The target is replication factor A protein 3 from Cantharellales.

Target sequence, possibly one domain: MEHRTPRVNSARMTSYLGQTVRLTVKVIKLQGSTALVETSDGGQVEVKLVPDANVTDTYVEFIGQVTDAQSLNMLIVTNLGSDVDLKLVDGVVEMMHAHPTIFM

Starting antibody Fv, numbered sequentially along each chain: VH: QVQLQESGPGLVKPSQTLSLTCSFSGFSLSTDNVGAGWIRQPSGKGLEWLAHINSDDDKYYNPSLKSRLTISKDTSKNQVSLKITSVTAADTAVYFCARGKGIFLYYRSWGQGTLVTVSS VL: DIQMTQSTSSLSASVGDRVTITCRASQSIDKLLNWYQQKPGKAVKLLIYWAKTLESGVPSRFSGSGSGTDYTLTISSLQQEDFATYFCQQSLYDPQTFGQGTKLEIK

Modelled complex:
Amino acid sequence: MEHRTPRVNSARMTSYLGQTVRLTVKVIKLQGSTALVETSDGGQVEVKLVPDANVTDTYVEFIGQVTDAQSLNMLIVTNLGSDVDLKLVDGVVEMMHAHPTIFM
Amino acid sequence: QVQLQESGPGLVKPSQTLSLTCSFSGFSLSTDNVGAGWIRQPSGKGLEWLAHINSDDDKYYNPSLKSRLTISKDTSKNQVSLKITSVTAADTAVYFCARGKGIFLYYRSWGQGTLVTVSS
Amino acid sequence: DIQMTQSTSSLSASVGDRVTITCRASQSIDKLLNWYQQKPGKAVKLLIYWAKTLESGVPSRFSGSGSGTDYTLTISSLQQEDFATYFCQQSLYDPQTFGQGTKLEIK
């Protein structure tokens, strides 16, 4: 049950500073303890990875704490494969935020 | 105001080690999530990326130069340094330091550059 | 290394003109493309990052576009202070590499 962990896109990151969110992304670059990712609304976010993070797929979902408008500290990653429609994902994110009493 | 200032020797003899320091003001290397890099520009030529150090102290070097380069960070002094060993005339350039958001991205703020000439 | 090619090394234009500067990567760089402005004696200035995102404090007459290997910087109405050299830079592959620059001069 994840009713209290909101799904976000880049535009909504600052509204959740210091809070834990879900972010569905395309992984652009992995280097060291950091991932650069493209969000569902086409923004770019830097994700600080935990040691031994299992980032293996092109598309993943991060659960993590927002540290600024373009940064997330990872808690959990889920690999989603190579065939995800980020525009559809963004539509779901925006629908959830338009109906907060139902989805949040 | 974000400001970066390079400090270097001006003139270095061949085979010596070139040491450069970049001092930052208007942000903190210890508390802000930013990294720093070094870029050089030989006279009349393009820009060449040399090295980057991120907020987690991970270091990245241009592979063609990496055996001669050492980048380091001193957060208590708010400084980043670069050393280049065994210099030749090919190392004569204007040297820029720059701060970037993360290691993958772009250099948001640059210093004005410091000229280093390698000459006998 | 990824070669970044700016096919035009020098452009002449007048104040008020619309100017387009192009940049081509030797392979796809997935929109990790940045644009910088360099004037003699001044610090290099970031204009655009990630192909199209305008840096804070940069005038809205600047815009970026492109994907894959082909990218453009557009100045919609050229101002006197825009005469400078413009560089593209890719940051997907190490080492990060720059185009050789396009010098924008007064016509």

All structures and binding outcomes here are computed, not measured.

## Round 1

The edits are heavy-chain Asn54→Gln and Arg108→Asp. Asn54, in CDR-H2, grazes target Thr34, while Arg108 has no stable contact. The prediction: probably a neutral change, so the starting design remains the current lead.

Neither new residue engages the target. Heavy-chain Ile103 gains a backbone hydrogen bond to target Glu46, perhaps offsetting lost salt bridges to target Lys48 and Asp68.

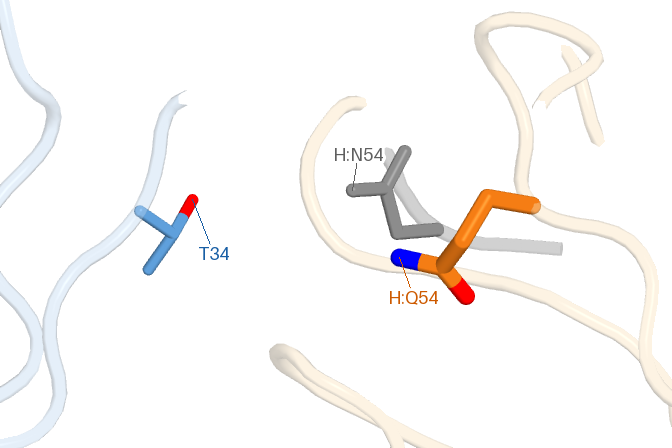
Heavy-chain Asn54→Gln beside target Thr34, with the old side chain gray, the new one orange and the target blue. Only one of the repeated predictions is pictured each time, with dashes for its possible hydrogen bonds; the text follows the consensus of the predictions, so the two can differ.

## Round 2

Heavy-chain Gly102→Tyr and Phe104→Tyr alter CDR-H3. Gly102 brushes target Glu46, and Phe104 rests against target Lys29, Thr34, Ala35 and Leu36. The variant is predicted to bind far less avidly than the current lead and is dropped.

No reliable bound structure emerges, so contacts cannot explain the loss. Two tyrosines together may overcrowd the loop.

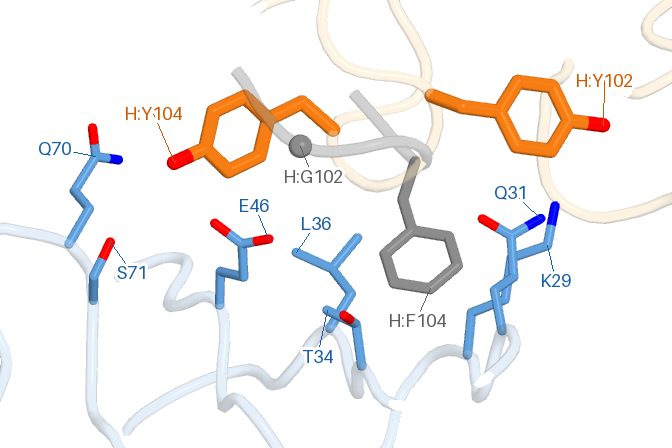
Heavy-chain Gly102→Tyr and Phe104→Tyr, with target residues including Lys29, Thr34, Leu36 and Glu46.

## Round 3

Heavy-chain Asp32→Ser accompanies light-chain Asp30→Glu. Asp32 has no lasting contact, while Asp30, in CDR-L1, forms a salt bridge with target Lys26. The models suggest a gain in affinity, and this becomes the current lead.

Glu30 keeps the bridge and Ser32 stays unengaged. Heavy-chain Lys101 loses its bonds to target Asp68 and Ser71. Glutamate's longer reach may suit Lys26, but neither edit can be credited alone.

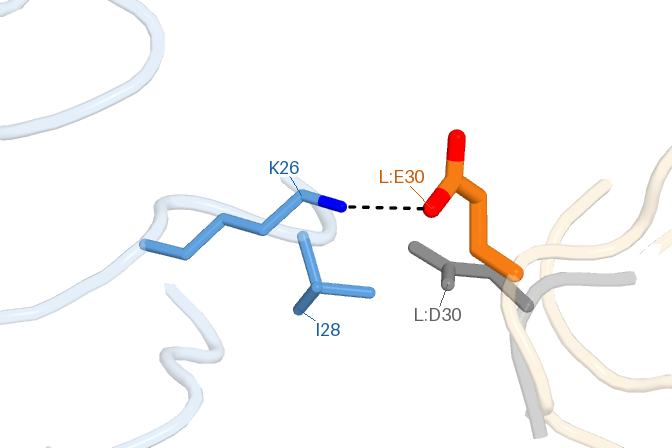
Light-chain Asp30→Glu with target Lys26 and Ile28.

## Round 4

The edits are heavy-chain Tyr60→Thr and light-chain Ser91→Gln. Tyr60 lies against target Gln31, and Ser91, in CDR-L3, makes a backbone hydrogen bond to target Lys29. The prediction: probably neutral, and neither edit is kept.

Both contacts survive while CDR-H3 packing shifts, suggesting that neither depends on the original side chain.

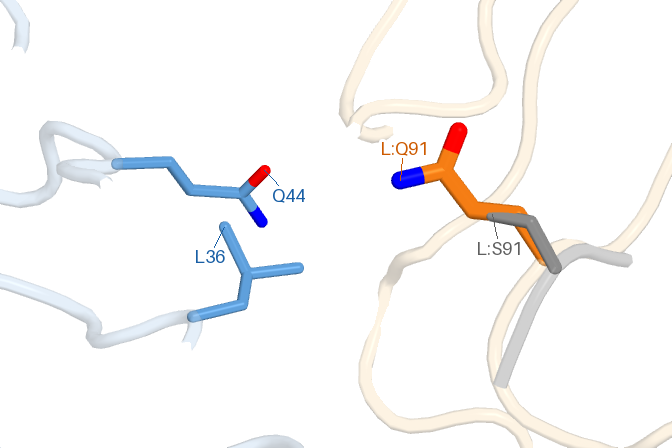
Light-chain Ser91→Gln with target Leu36 and Gln44.

## Round 5

Heavy-chain Gly102→Ser and Phe104→Gly replace a glycine skimming target Glu46 and a ring now resting on target Gln31. The variant is expected to bind about as well as the current lead, which stands.

Ser102 packs against target Thr34 and hydrogen-bonds to Glu46, which Gly104 only grazes. Either the new bonds compensate for the ring, or the ring contributes little.

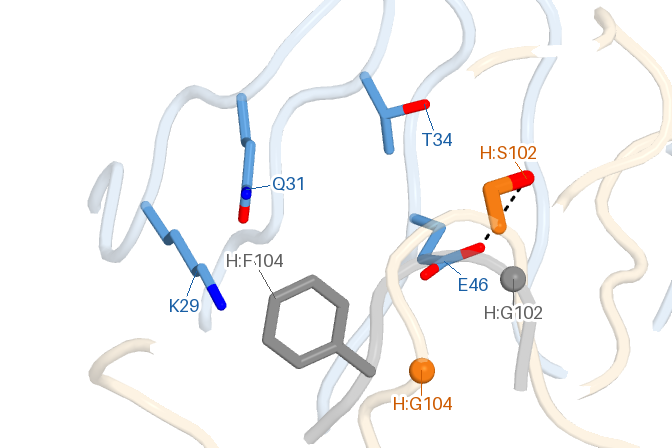
Heavy-chain Gly102→Ser and Phe104→Gly with target Lys29, Gln31, Thr34 and Glu46.

## Round 6

Heavy-chain Ile103→Pro comes with light-chain Tyr49→Arg. Ile103 packs against target Lys29, Gln31, Thr34 and Glu46, with a backbone hydrogen bond to the last. Framework Tyr49 brushes target Gln44. The models point to a loss in affinity, and the pair is dropped.

Pro103 retains only Gln31, and Arg49 skims target Gln70. Proline lacks both isoleucine's branched side chain and a backbone NH, a plausible cause, although arginine may contribute.

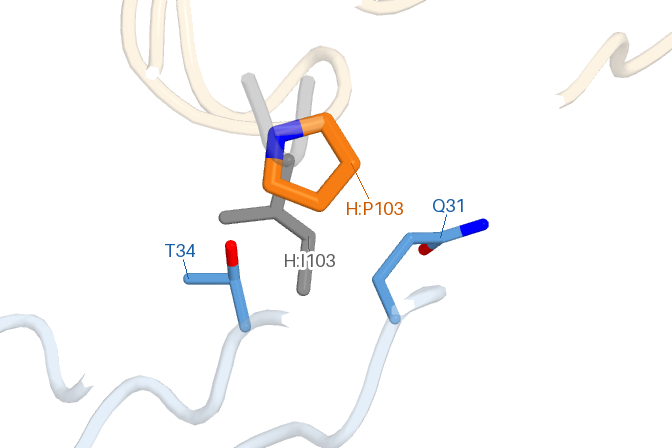
Heavy-chain Ile103→Pro with target Gln31 and Thr34, the old binder overlaid on the new pose.

## Round 7

The edits are heavy-chain Asn33→Thr and Leu105→Val. Asn33, in CDR-H1, hydrogen-bonds to target Asp68 and Ser71, while Leu105 sits against target Leu36. The prediction: probably a worse binder, so neither is kept.

Thr33 holds only Asp68, and Val105 leaves Leu36, barely reaching target Glu46. Both replacements may be too short for the original contacts.

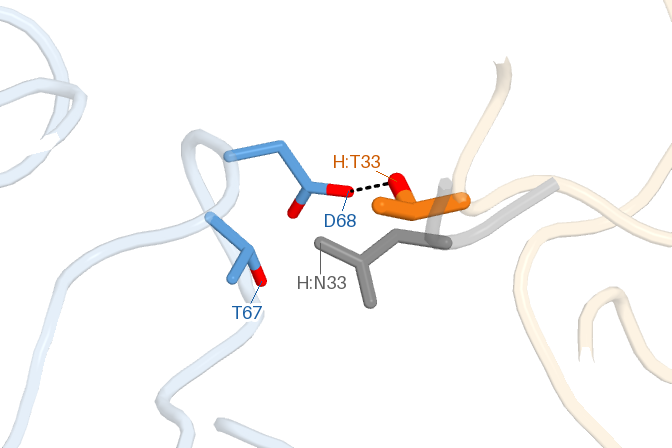
Heavy-chain Asn33→Thr with target Thr67 and Asp68, the old binder overlaid on the new pose.

## Round 8

Heavy-chain Gly102→Ala and Phe104→Tyr revisit the glycine near target Glu46 and the ring on target Gln31. The variant is predicted to bind about as well as the current lead and is set aside.

Ala102 lightly touches target Thr34 and Glu46, and Tyr104 stays on Gln31. Tyrosine evidently can fit here, at least with a small residue at 102.

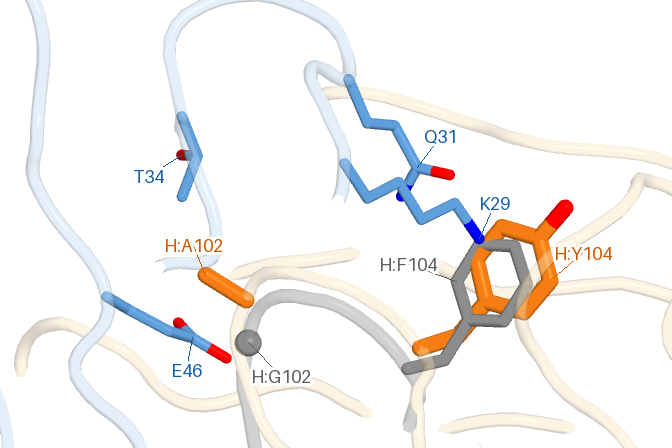
Heavy-chain Gly102→Ala and Phe104→Tyr with target Lys29, Gln31, Thr34 and Glu46.

## Round 9

Light-chain Leu92→Val and Asp94→Glu alter CDR-L3. Leu92 packs against target Ile28 and Lys29, and Asp94 forms a salt bridge with that lysine. The computed result is a probable loss in affinity, and both edits are dropped.

Val92 makes a backbone hydrogen bond to Lys29 but loses the packing, while Glu94 trades the bridge for a hydrogen bond to target Gln31. Heavy-chain Ile103 also loses packing. A looser hold around Lys29 is the likely cost.

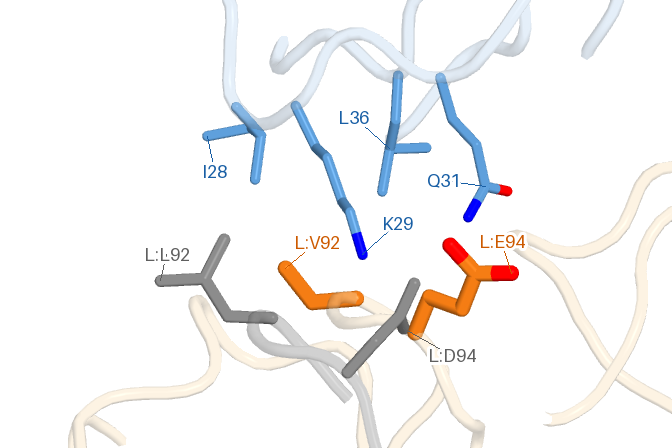
Light-chain Leu92→Val and Asp94→Glu with target Ile28, Lys29, Gln31 and Leu36.

## Round 10

The edits are heavy-chain Gly102→Tyr and Leu105→Ile. Gly102 grazes target Glu46, and Leu105 rests on target Leu36. The prediction: probably a neutral change, leaving the current lead in place.

Tyr102 packs against target Thr34, and Ile105 preserves the hydrophobic contact with Leu36. Tyr102 alone therefore seems unlikely to explain round 2.

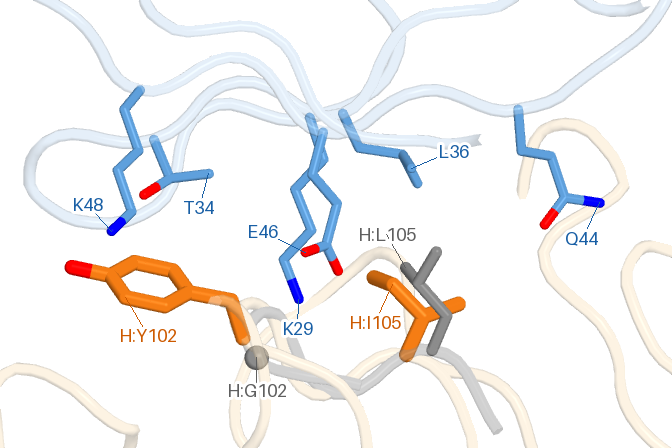
Heavy-chain Gly102→Tyr and Leu105→Ile, with target residues including Thr34, Leu36 and Glu46.

## Round 11

Heavy-chain Gly35→Ala accompanies heavy-chain Phe104→Gly. Gly35, in CDR-H1, has no stable contact, and Phe104 lies on target Gln31. The variant is predicted to bind more avidly than the current lead and replaces it.

Neither new residue engages the target, though heavy-chain Leu105 gains packing against target Lys29. Since Gly104 with Ser102 is neutral in round 5, the benefit may depend on its partner edit, perhaps through loop shape.

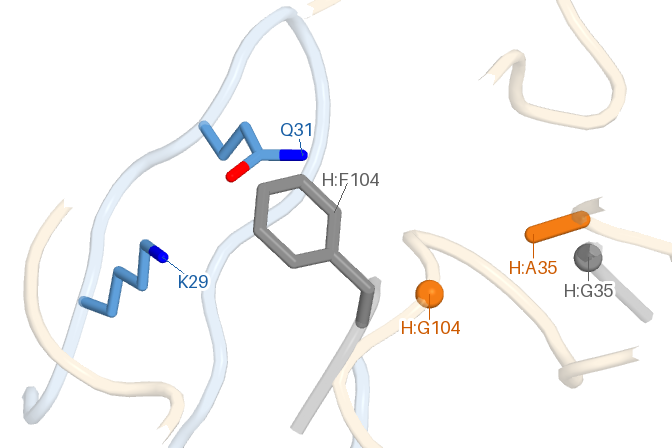
Heavy-chain Gly35→Ala and Phe104→Gly with target Lys29 and Gln31.

## Round 12

The edits are light-chain Tyr49→Phe and Asp94→Lys. Tyr49 now hydrogen-bonds to target Gln70, while Asp94 brushes target Lys29 and Gln31. The models indicate a large loss in affinity, and the pair is dropped.

Phe49, lacking the hydroxyl, loses Gln70. Lys94 hydrogen-bonds to Gln31, and light-chain Leu32 and Leu92 both leave target Ile28. Repulsion between Lys94 and target Lys29 may unsettle this patch.

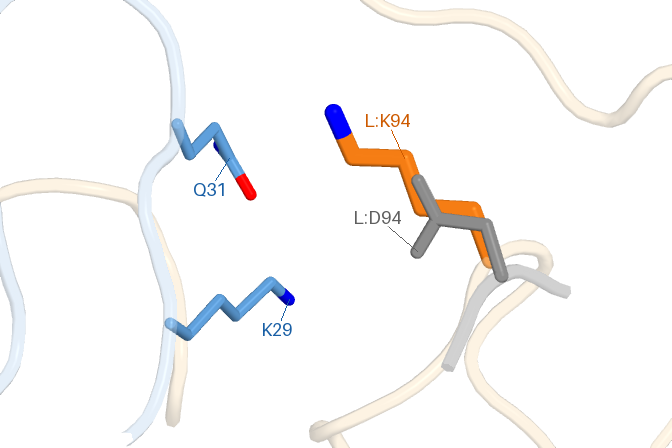
Light-chain Asp94→Lys with target Lys29 and Gln31.

## Round 13

Heavy-chain Gly102→Ala comes with light-chain Tyr49→Asp. Gly102 skims target Glu46, and Tyr49 bonds to target Gln70. The prediction: probably neutral, so neither is carried forward.

Ala102 makes a backbone hydrogen bond to Glu46, and Asp49 bonds to target Gln44. The tyrosine's bond to Gln70 thus appears replaceable.

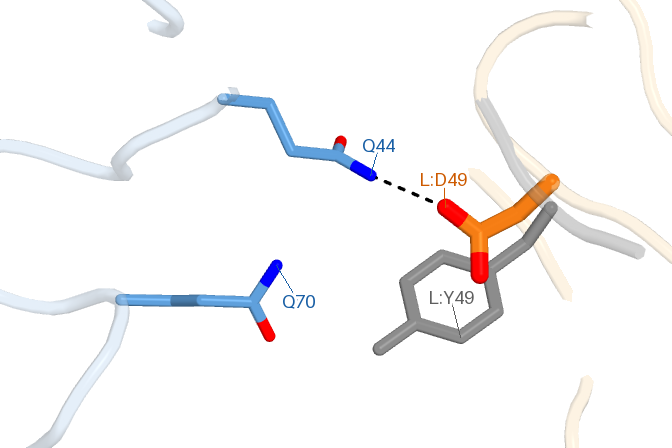
Light-chain Tyr49→Asp with target Gln44 and Gln70.

## Round 14

The edits are heavy-chain Gly102→Lys and light-chain Thr53→Gln. Gly102 grazes target Glu46, while Thr53, in CDR-L2, has no lasting contact. The variant is expected to bind less avidly than the current lead and is dropped.

Lys102 only brushes target Gln31 and Ser33, and Gln53 hydrogen-bonds to target Gln44. Heavy-chain Ile103 gains packing, but Leu105 loses its own, and heavy-chain Asp56 loses its salt bridge to target Lys48. As tyrosine can fit at 102, charge may matter more than bulk.

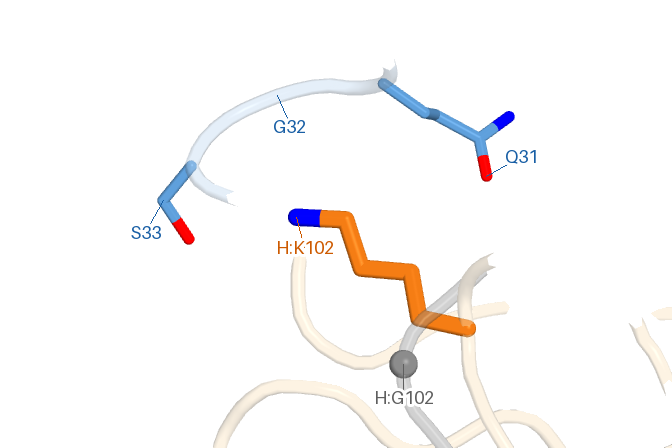
Heavy-chain Gly102→Lys with target Gln31, Gly32 and Ser33, the old binder overlaid on the new pose.

## Round 15

Heavy-chain Asn54→Gln is paired with light-chain Leu32→Val. Asn54 now has no stable contact, and Leu32 packs against target Ile28 and Leu36. The models suggest a gain in affinity, making this the current lead.

Gln54 hydrogen-bonds to target Gln31, while Val32 only skims its former partners. Heavy-chain Ile103 gains a backbone bond to target Glu46, and light-chain Trp50 trades target Leu36 for Gly43. Gln54 makes no such bond in round 1, so the smaller valine or the intervening edits may help it reach.

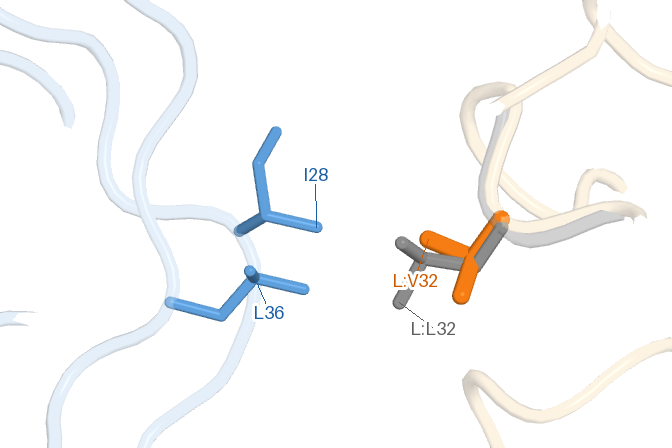
Light-chain Leu32→Val with target Ile28 and Leu36.

## Round 16

The edits are heavy-chain Asn33→Gly and light-chain Glu55→Gln. Asn33 now just brushes target Ser71, and Glu55 is unengaged. The prediction: probably a worse binder, and the current lead stands.

Neither replacement holds the target, so contacts leave the loss largely unexplained. Glycine may make CDR-H1 too flexible.

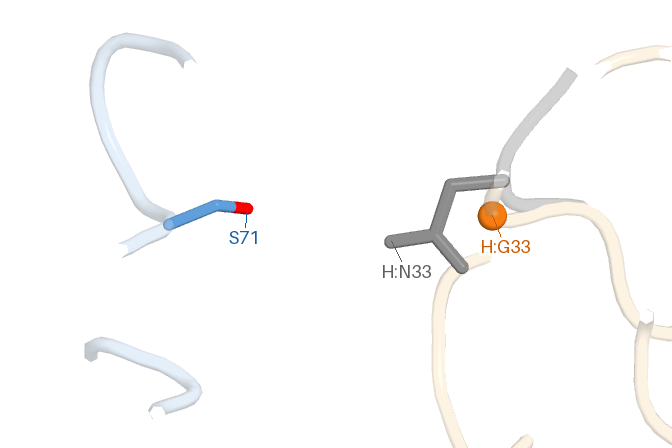
Heavy-chain Asn33→Gly with target Ser71.

## Round 17

Light-chain Thr53→Ser accompanies light-chain Ser91→Asp. Thr53 has no lasting contact, and Ser91 makes its backbone hydrogen bond to target Lys29. The variant is predicted to bind less avidly than the current lead and is dropped.

Asp91 keeps that bond and Ser53 stays unengaged. Light-chain Tyr49 loses target Gln70, while heavy-chain Lys101 gains contacts with target Gln70 and Ser71. Since uncharged glutamine is tolerated at 91, partly burying a charge may be the cost.

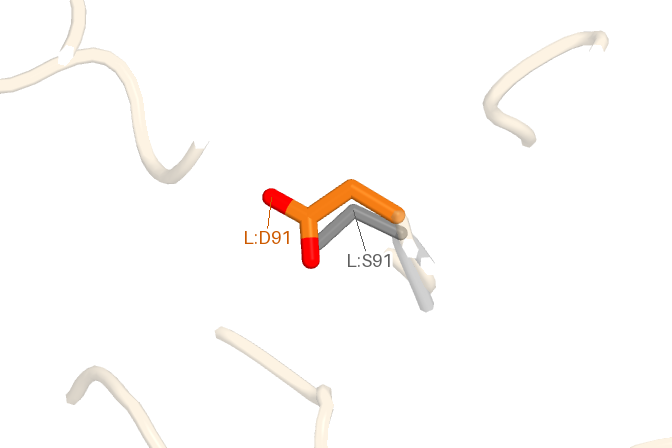
Light-chain Ser91→Asp, with no target residue close enough to draw.

## What the predictions favor

The best design comes from round 15. It carries heavy-chain Asp32→Ser, Gly35→Ala, Asn54→Gln and Phe104→Gly, plus light-chain Asp30→Glu and Leu32→Val. It is predicted to bind far better than the start, with moderate confidence in the modelled interface.

Final sequences: VH: QVQLQESGPGLVKPSQTLSLTCSFSGFSLSTSNVAAGWIRQPSGKGLEWLAHIQSDDDKYYNPSLKSRLTISKDTSKNQVSLKITSVTAADTAVYFCARGKGIGLYYRSWGQGTLVTVSS VL: DIQMTQSTSSLSASVGDRVTITCRASQSIEKVLNWYQQKPGKAVKLLIYWAKTLESGVPSRFSGSGSGTDYTLTISSLQQEDFATYFCQQSLYDPQTFGQGTKLEIK

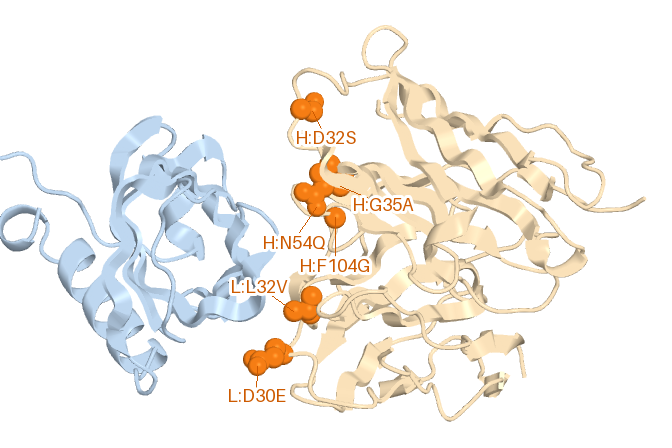
The final complex, with the target pale blue, the binder pale orange and side chains that differ from the start as orange spheres.

On the light chain, the predictions favor complementary charges: Glu30 for target Lys26, Lys31 for target Glu38, and Asp94 for target Lys29. Packing comes from Leu92 against target Ile28 and Lys29, and from Trp50 against target Glu38, Gly43 and Gln44. Positions 91 and 92 add backbone bonds to Lys29.

On the heavy chain, they favor isoleucine at 103 against target Gln31 and Thr34, and leucine or isoleucine at 105 against target Leu36. Between them, glycine serves well when paired with Ala35. Gln54 and Tyr60 meet target Gln31, Lys101 pairs with target Asp68, and Tyr106 hydrogen-bonds to target Gln70.

All edits come in pairs, so the cautions are inferences. On the heavy chain, the predictions disfavor replacing Asn33, lysine at 102, proline at 103, valine at 105, and tyrosines at both 102 and 104. On the light chain, they disfavor aspartate at 91, valine at 92 with glutamate at 94, and especially a positive charge at 94 beside target Lys29.